# Reshaping a nanobody against a clostridial DUF4180 protein

The starting design is a 126-residue nanobody that sits against a DUF4180 domain-containing protein from Clostridium, mainly through its CDR2 and CDR3 loops. Every structure and binding effect here is a model's prediction, plausible but never measured.

Target: MNFTYQIIPCNTGSYLDIIAAKNRIETEQHAIDLMCLCTENNTNNLCVHSQALSDQFFLLSSGSAGGILQKFVNYHIRTAIVLETGMELPVRFQEMMLEANKGNEFHFFFSKNEAEQWLMCVQGRLSHG

Starting nanobody: QVQLVESGGGSVQAGGSLRLSCAASGNTLSTYVVGWFRQAPGKEREGVAALRVAVGIKYYADSVKGRFTVSLDNAKNTVYLQMNSLKPEDTALYYCAAVDSSSSGSSLDPGAYDYWGQGTQVTVSA

Predicted structure:
């Protein structure tokens, strides 16, 4: 699977930034491919832009988001999802987003800067930077 | 290979409503993202609203959120922009645009769109 990505350095590590995908991320196998890419780049921190995700990801009844995010949780990949500005999500997805953002395993943002702060704040604890 | 024709523009007093139509031909809109854009004289074209047709996900600029609604009539292969509580700053030439939903571009970015209509004028007087 071909991803358009970059590795962004932090004070104490890095995160993998997924900007686009040739085939949009939809399945648990796609999540496994992303986890392999994280391992290859020595990081457990992932940022995925919503443009790289399949439309099915945003329909909770499809099971796409549940399967993908549970894989990331199981393999201890901290995941920030950056949503396009102005995006109006289905109500059930909004409810899941609000609940997810209370935890520390994956978060949704409308701002790349906020996502970066969340990823770097935990990974780049001030003890090293 | 989709052709887009806007209609429904016109003049209205502030606080009024208009509904724009974007009729598509040559292909169904089922696999497209359809966006509404506007350009006032001397300003850059800006995204107003968009609809990711297959899944019904909608996008709105902050300046129109709560006032404008995008929708689809699948039988007529037509996307609508319902504009309520219109303000003089909504005055612009309004465009309909489409792109295949597999595109990774931003839904409110005019640069992400391949197919464009010719535009319909909306004028809102104080």
């Amino acid at each position: 699977m071909n991803f358009t990505y970059q590795i962004i350095p932090c004070n104490t590590g890095s995160y993998l930034d997924i900007i686009a995908a040739k085939n949009r991320i939809e399945t648990e196998q796609h999540a496994i491919d992303l986890m392999c890419l994280c391992t290859e780049n020595n990081t457990n921190n992932l940022c995925v832009h919503s443009q790289a995700l399949s439309d099915q990801f945003f329909l909770l009844s499809s099971g796409s988001a549940g399967g993908i995010l549970q894989k990331f949780v199981n393999y201890h990949i901290r995941t920030a999802i950056v949503l396009e500005t102005g995006m109006e999500l289905p109500v059930r997805f909004q409810e899941m987003m609000l609940e997810a953002n209370k935890g520390n395993e994956f978060h949704f943002f409308f701002s790349k800067n906020e996502a970066e702060q969340w990823l770097m704040c935990v990974q780049g604890r001030l003890s090293h930077g | 290979q989709v052709q887009l024709v806007e209609s429904g523009g016109g003049s209205v007093q502030a606080g009024g409503s208009l509904r724009l139509s974007c009729a598509a031909s040559g292909n169904t809109l089922s696999t497209y993202v359809v966006g509404w854009f506007r350009q006032a004289p001397g300003k850059e074209r800006e995204g107003v609203a968009a609809l990711r047709v297959a899944v019904g996900i909608k996008y709105y600029a902050d300046s129109v959120k709560g006032r404008f609604t995008v929708s689809l009539d699948n039988a007529k292969n037509t996307v609508y922009l319902q504009m309520n509580s219109l303000k003089p700053e909504d005055t612009a030439l309004y465009y309909c645009a489409a792109v295949d939903s597999s595109s990774s571009g931003s839904s409110l970015d005019p640069g992400a769109y391949d197919y464009w209509g010719q535009g319909t004028q909306v004028t809102v007087s104080a």

Numbering runs sequentially along each chain, without an antibody scheme. In CDR2, R52 forms a salt bridge with the target's helical D55, close to the like-charged target R24. Binder V55 rests on target D55 and L59, I57 on target F58 and M87, and Y59 along the target's E84, G86 and M87 loop. The backbones of binder K58 and Y60 hydrogen-bond to those of target E88 and G86. In CDR3, the S103 backbone bonds to target R24, while S106 and S107 bond to target E84.

Each variant is built on and compared with the best design so far, the incumbent. Replacements are always in the binder.

## S102Y and S103I

This CDR3 pair is predicted to weaken binding. Y102 leans on target R24, but I103 loses the serine's backbone hydrogen bond to that arginine. The added packing may not repay the lost bond.

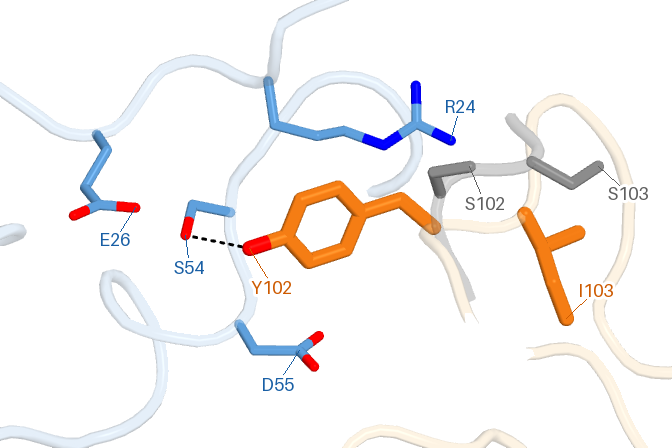
S102Y and S103I near target R24 and D55, with old side chains gray, new ones orange and target residues blue. These views use one predicted model apiece and draw its polar contacts as dashes; a bond that most other predictions lack is treated as absent in the text.

## Y59F and S106Y

These replacements are computed to be highly favorable and become the incumbent. F59 keeps the tyrosine's contacts without its hydroxyl. Y106 trades serine's hydrogen bond to target E84 for one to target Q51, and lies against both residues. That broader contact could explain the gain, though F59 may contribute.

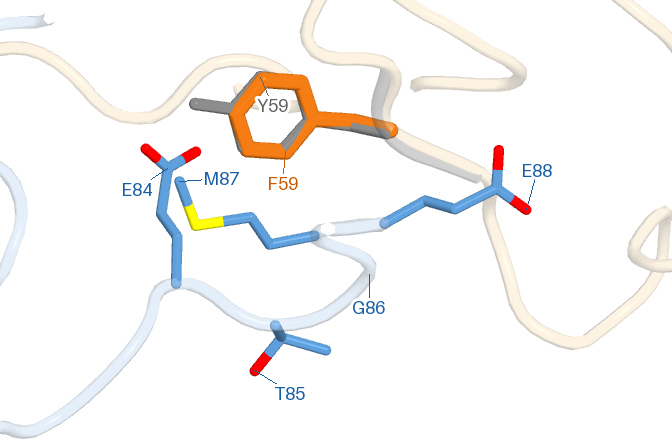
Y59F beside target E84, G86 and M87.

## S104L and S107T

The pair is predicted to be tolerated, with no clear gain, so the incumbent stays. L104 only grazes target R24, and T107, which retains a hydroxyl, preserves serine's bonds to target E84. Some CDR2 packing on target D55 and M87 disappears.

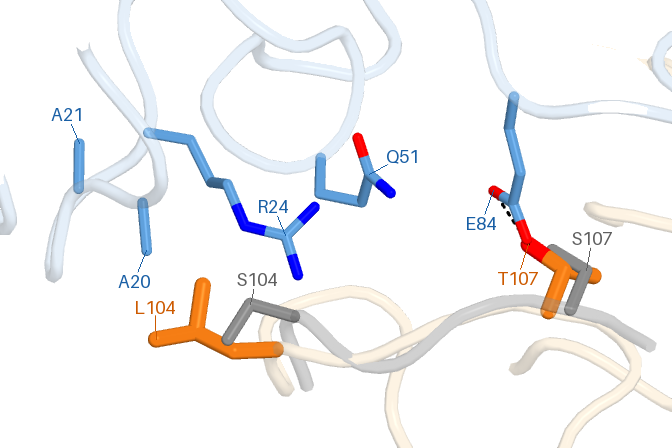
S104L and S107T near target R24, Q51 and E84.

## F59Y and Y106T

This variant is less likely to bind, by the model. Y59 touches the same residues as F59. T106 still hydrogen-bonds to target Q51 and contacts target E84, but no longer packs against Q51, suggesting that the ring offers something beyond a hydroxyl.

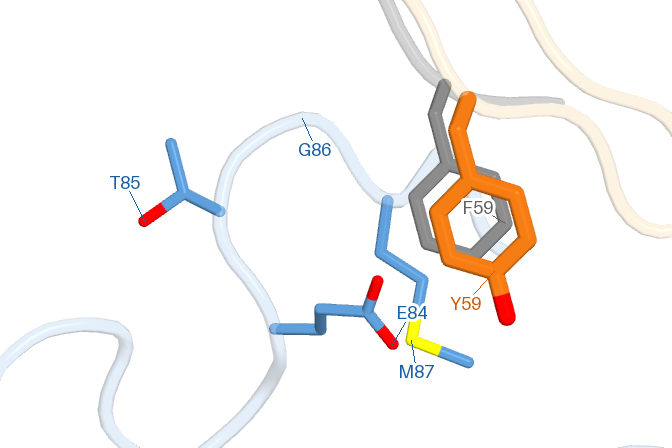
F59Y beside target E84, G86 and M87.

## S102G and Y106N

Together these are predicted to be damaging. Position 102 remains at the fringe of target R24. N106 keeps the hydrogen bond to target Q51 but loses the packing on Q51 and E84, so polar contact alone appears insufficient.

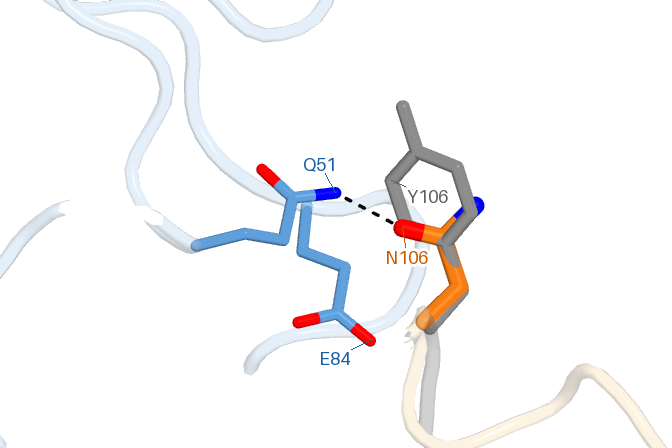
Y106N with target Q51 and E84.

## S104G and Y106G

The double glycine replacement is computed to be unfavorable. S104 had little contact to lose, but G106 gives up the tyrosine's packing and hydrogen bond, merely brushing target E84. The glycines may also loosen CDR3.

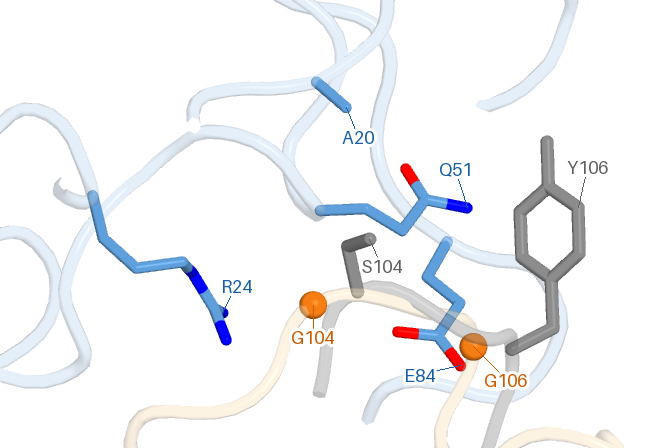
Y106G and S104G near target R24, Q51 and E84.

## V55E and F59A

This CDR2 pair is predicted to weaken binding severely, and the model cannot place the nanobody reliably. Glutamate would bring negative charge beside target D55, while alanine removes the ring covering the target's E84 to M87 stretch. Either could be responsible.

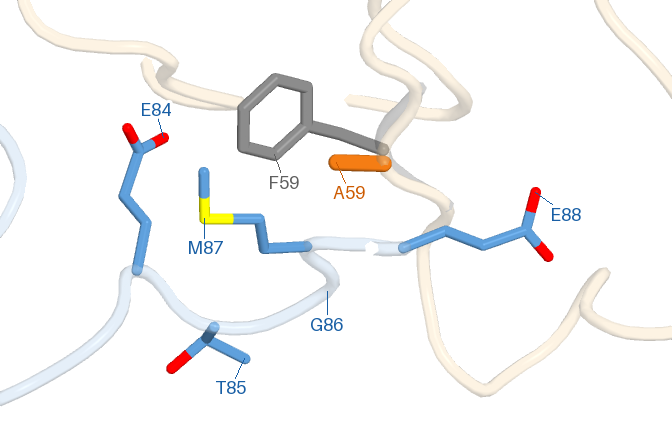
F59A near target E84, G86 and M87, with the variant laid onto the earlier design's pose.

## I57P and G105R

The model makes this variant less likely to bind. P57 still rests on target F58 and M87, while R105 finds no stable partner. The contacts do not explain the decline, though both replacements restrict backbone freedom.

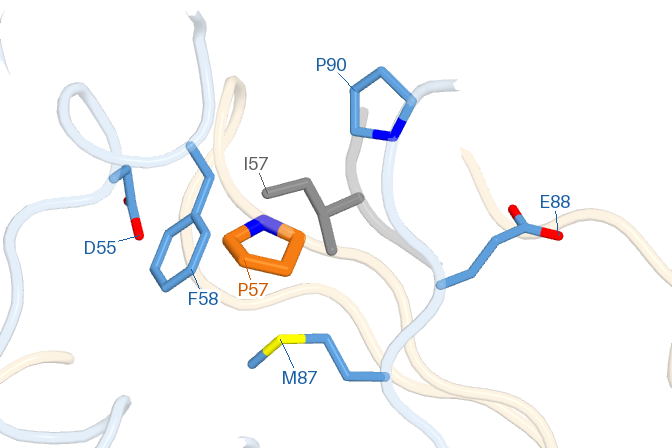
I57P beside target F58 and M87.

## S101R and D114A

These CDR3 replacements are predicted to be advantageous and are carried forward. S101 only skimmed the target, whereas R101 forms a salt bridge with target D55 and packs on D55 and R24. Its backbone also bonds to R24, despite their like charges. Binder R52 gains a salt bridge to target E84 and escapes its close approach to R24. Position 114 has no steady contact before or after, so arginine is the likelier cause, though removing an acid could help near this acidic patch.

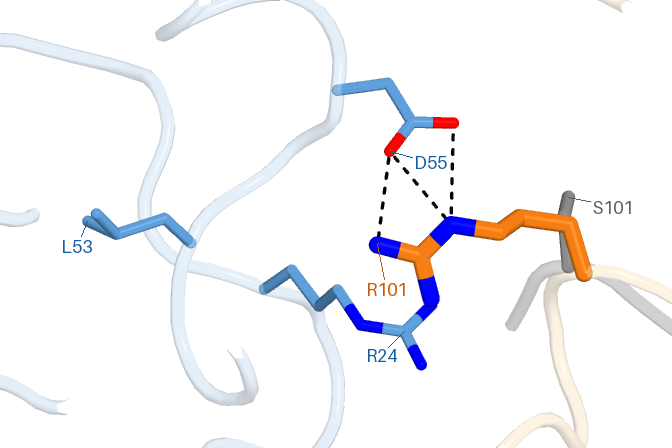
S101R among target R24, L53 and D55.

## I57T and R101K

This combination is computed to be strongly unfavorable. T57 keeps target M87 but loses target F58, and K101 holds none of the arginine's contacts. Binder V55 also slips off target L59. Positive charge alone seems inadequate at 101, perhaps because lysine lacks arginine's broad, flat tip.

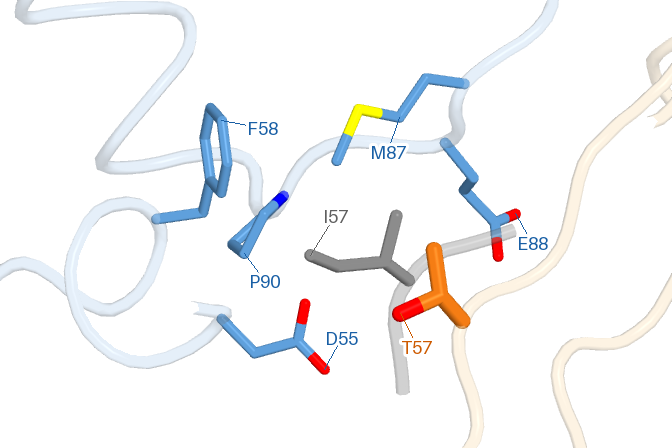
I57T beside target F58 and M87.

## V55R and F59H

The variant is far less likely to bind, by the model, and has no dependable docking position. Arginine might complement target D55, but may suit the greasy target L59 poorly. Histidine puts a smaller, more polar ring by target M87. Their effects cannot be separated.

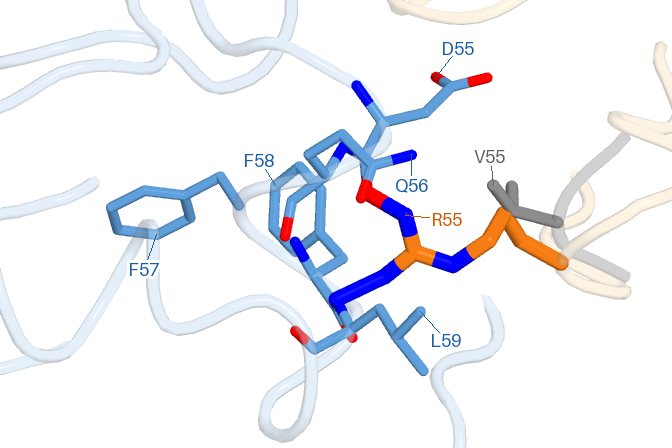
V55R near target D55, Q56 and L59.

## S102L and L108V

These replacements are predicted to be very damaging. Both positions barely reach the target, before or after. Elsewhere, binder R52 loses its salt bridge to target E84, F59 leaves target M87, and the R101 backbone releases target R24. An indirect change in loop shape is plausible.

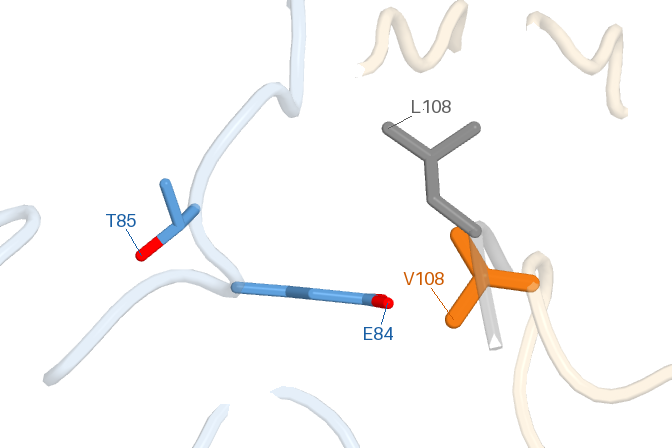
L108V near target E84 and T85.

## R52Y and R101W

Replacing both arginines with aromatics is predicted to weaken binding greatly. No credible complex emerges. Neither ring can reproduce the salt bridges that R52 makes to target D55 and E84, or R101 to D55, which probably explains the drop.

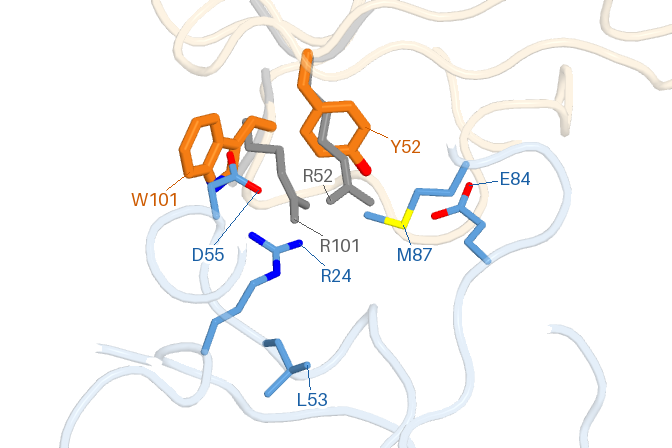
R101W and R52Y near target R24, D55 and E84, with the variant laid onto the earlier design's pose.

## S104G and G105L

This pair is computed to be unfavorable. The backbone at 104 switches its hydrogen bond from target R24 to target Q51, and L105 adds little contact. Binder R101 loses its salt bridge to target D55, and R52 its bridge to target E84, losses that new CDR3 hydrogen bonds apparently cannot offset.

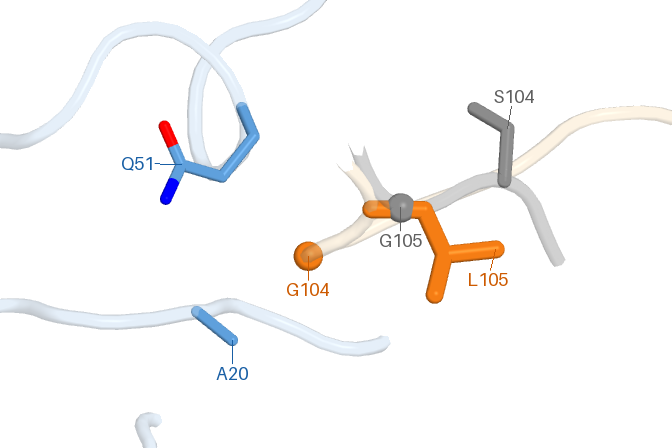
S104G and G105L near target A20 and Q51, with the old binder laid onto the new pose.

## R101W and S107Y

By the model, this variant is much less likely to bind, and its placement is uncertain. Tryptophan again removes a charged partner for target D55, while tyrosine may be too bulky where S107 bonds to target E84.

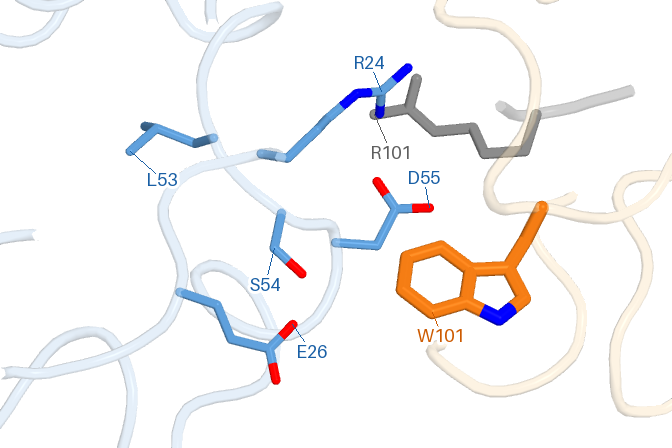
R101W near target R24, L53 and D55.

## F59Y and R101T

These replacements are predicted to be damaging. Y59 preserves the ring's contacts. T101 touches target D55 but cannot form a salt bridge, and binder R52 again loses target E84 and approaches target R24. This suggests that R101 helps position its fellow arginine.

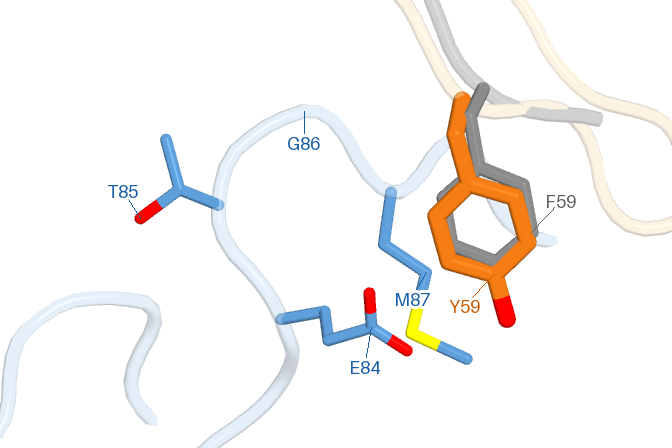
F59Y alongside the target loop from E84 to M87.

## V55Y and S107D

This pair is predicted to strengthen binding and becomes the incumbent. Y55 keeps valine's contacts with target D55 and L59, adding packing and a hydrogen bond with target Q56. Binder I57 shifts from target F58 and M87 to D55. D107 retains the backbone bond to target E84 and packs against it, but loses the side-chain bond and brings like charges together. Tyrosine is the more intuitive source of the gain, though neither replacement is tested alone.

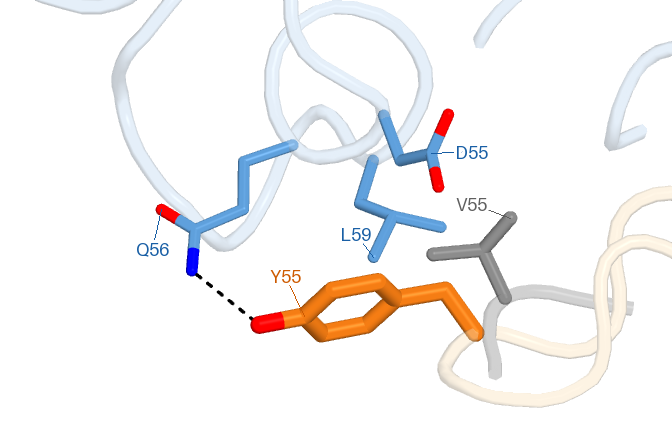
V55Y with target D55, Q56 and L59.

## R52H and Y106L

The combination is computed to be highly unfavorable, leaving no trustworthy binding geometry. Histidine, shorter and mostly neutral, is unlikely to bridge target D55 and E84, and leucine removes the flat ring lying on target Q51 and E84.

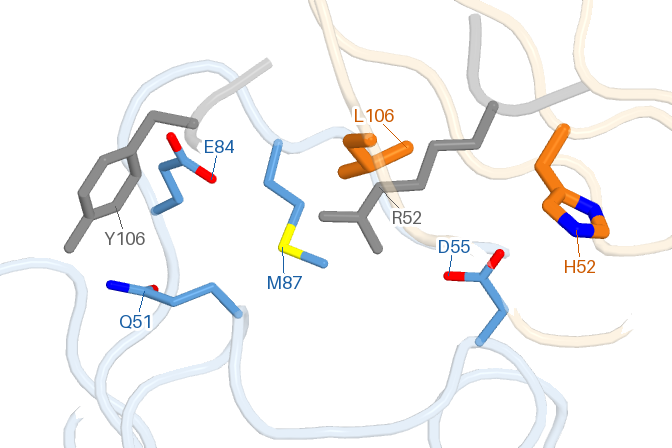
R52H and Y106L near target Q51, D55 and E84.

## The resulting design

The best design carries V55Y, Y59F, S101R, S106Y, S107D and D114A. It has a confidently modelled interface and is predicted to be far more likely to bind than the start.

Final nanobody: QVQLVESGGGSVQAGGSLRLSCAASGNTLSTYVVGWFRQAPGKEREGVAALRVAYGIKFYADSVKGRFTVSLDNAKNTVYLQMNSLKPEDTALYYCAAVDRSSSGYDLDPGAYAYWGQGTQVTVSA

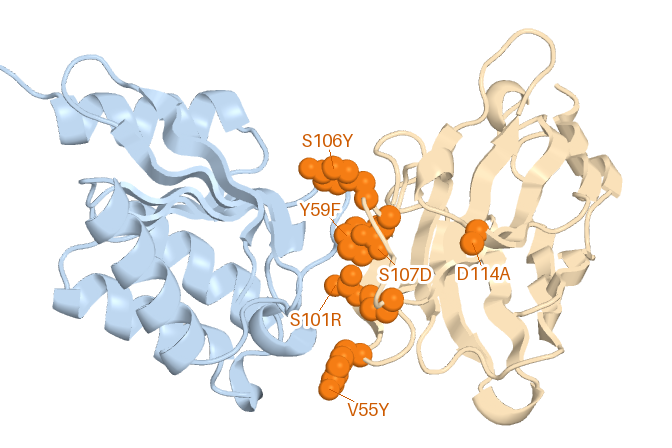
The final complex, with the target pale blue, the binder pale orange and side chains that differ from the start as orange spheres.

## What this target wants

The predictions favor arginines at binder positions 52 and 101, the former bridging target D55 and E84, the latter pairing with D55 beside target R24. Around them, they favor aromatic rings: Y55 on target D55, Q56 and L59, F59 along the target's E84 to M87 loop, and Y106 across target Q51 and E84. Backbone hydrogen bonds complete the interface, from binder K58 and Y60 to target E88 and G86, and from CDR3 to target R24, Q51 and E84. Position 107 accepts the compact serine, threonine or aspartate.

The predictions argue against replacing either arginine, even with lysine at 101, against shrinking the rings at 59 and 106, and against charge at 55. Lightly contacting CDR3 positions also deserve care, since changes there can accompany the loss of salt bridges elsewhere. Because all replacements come in pairs, these preferences for individual positions remain inferences.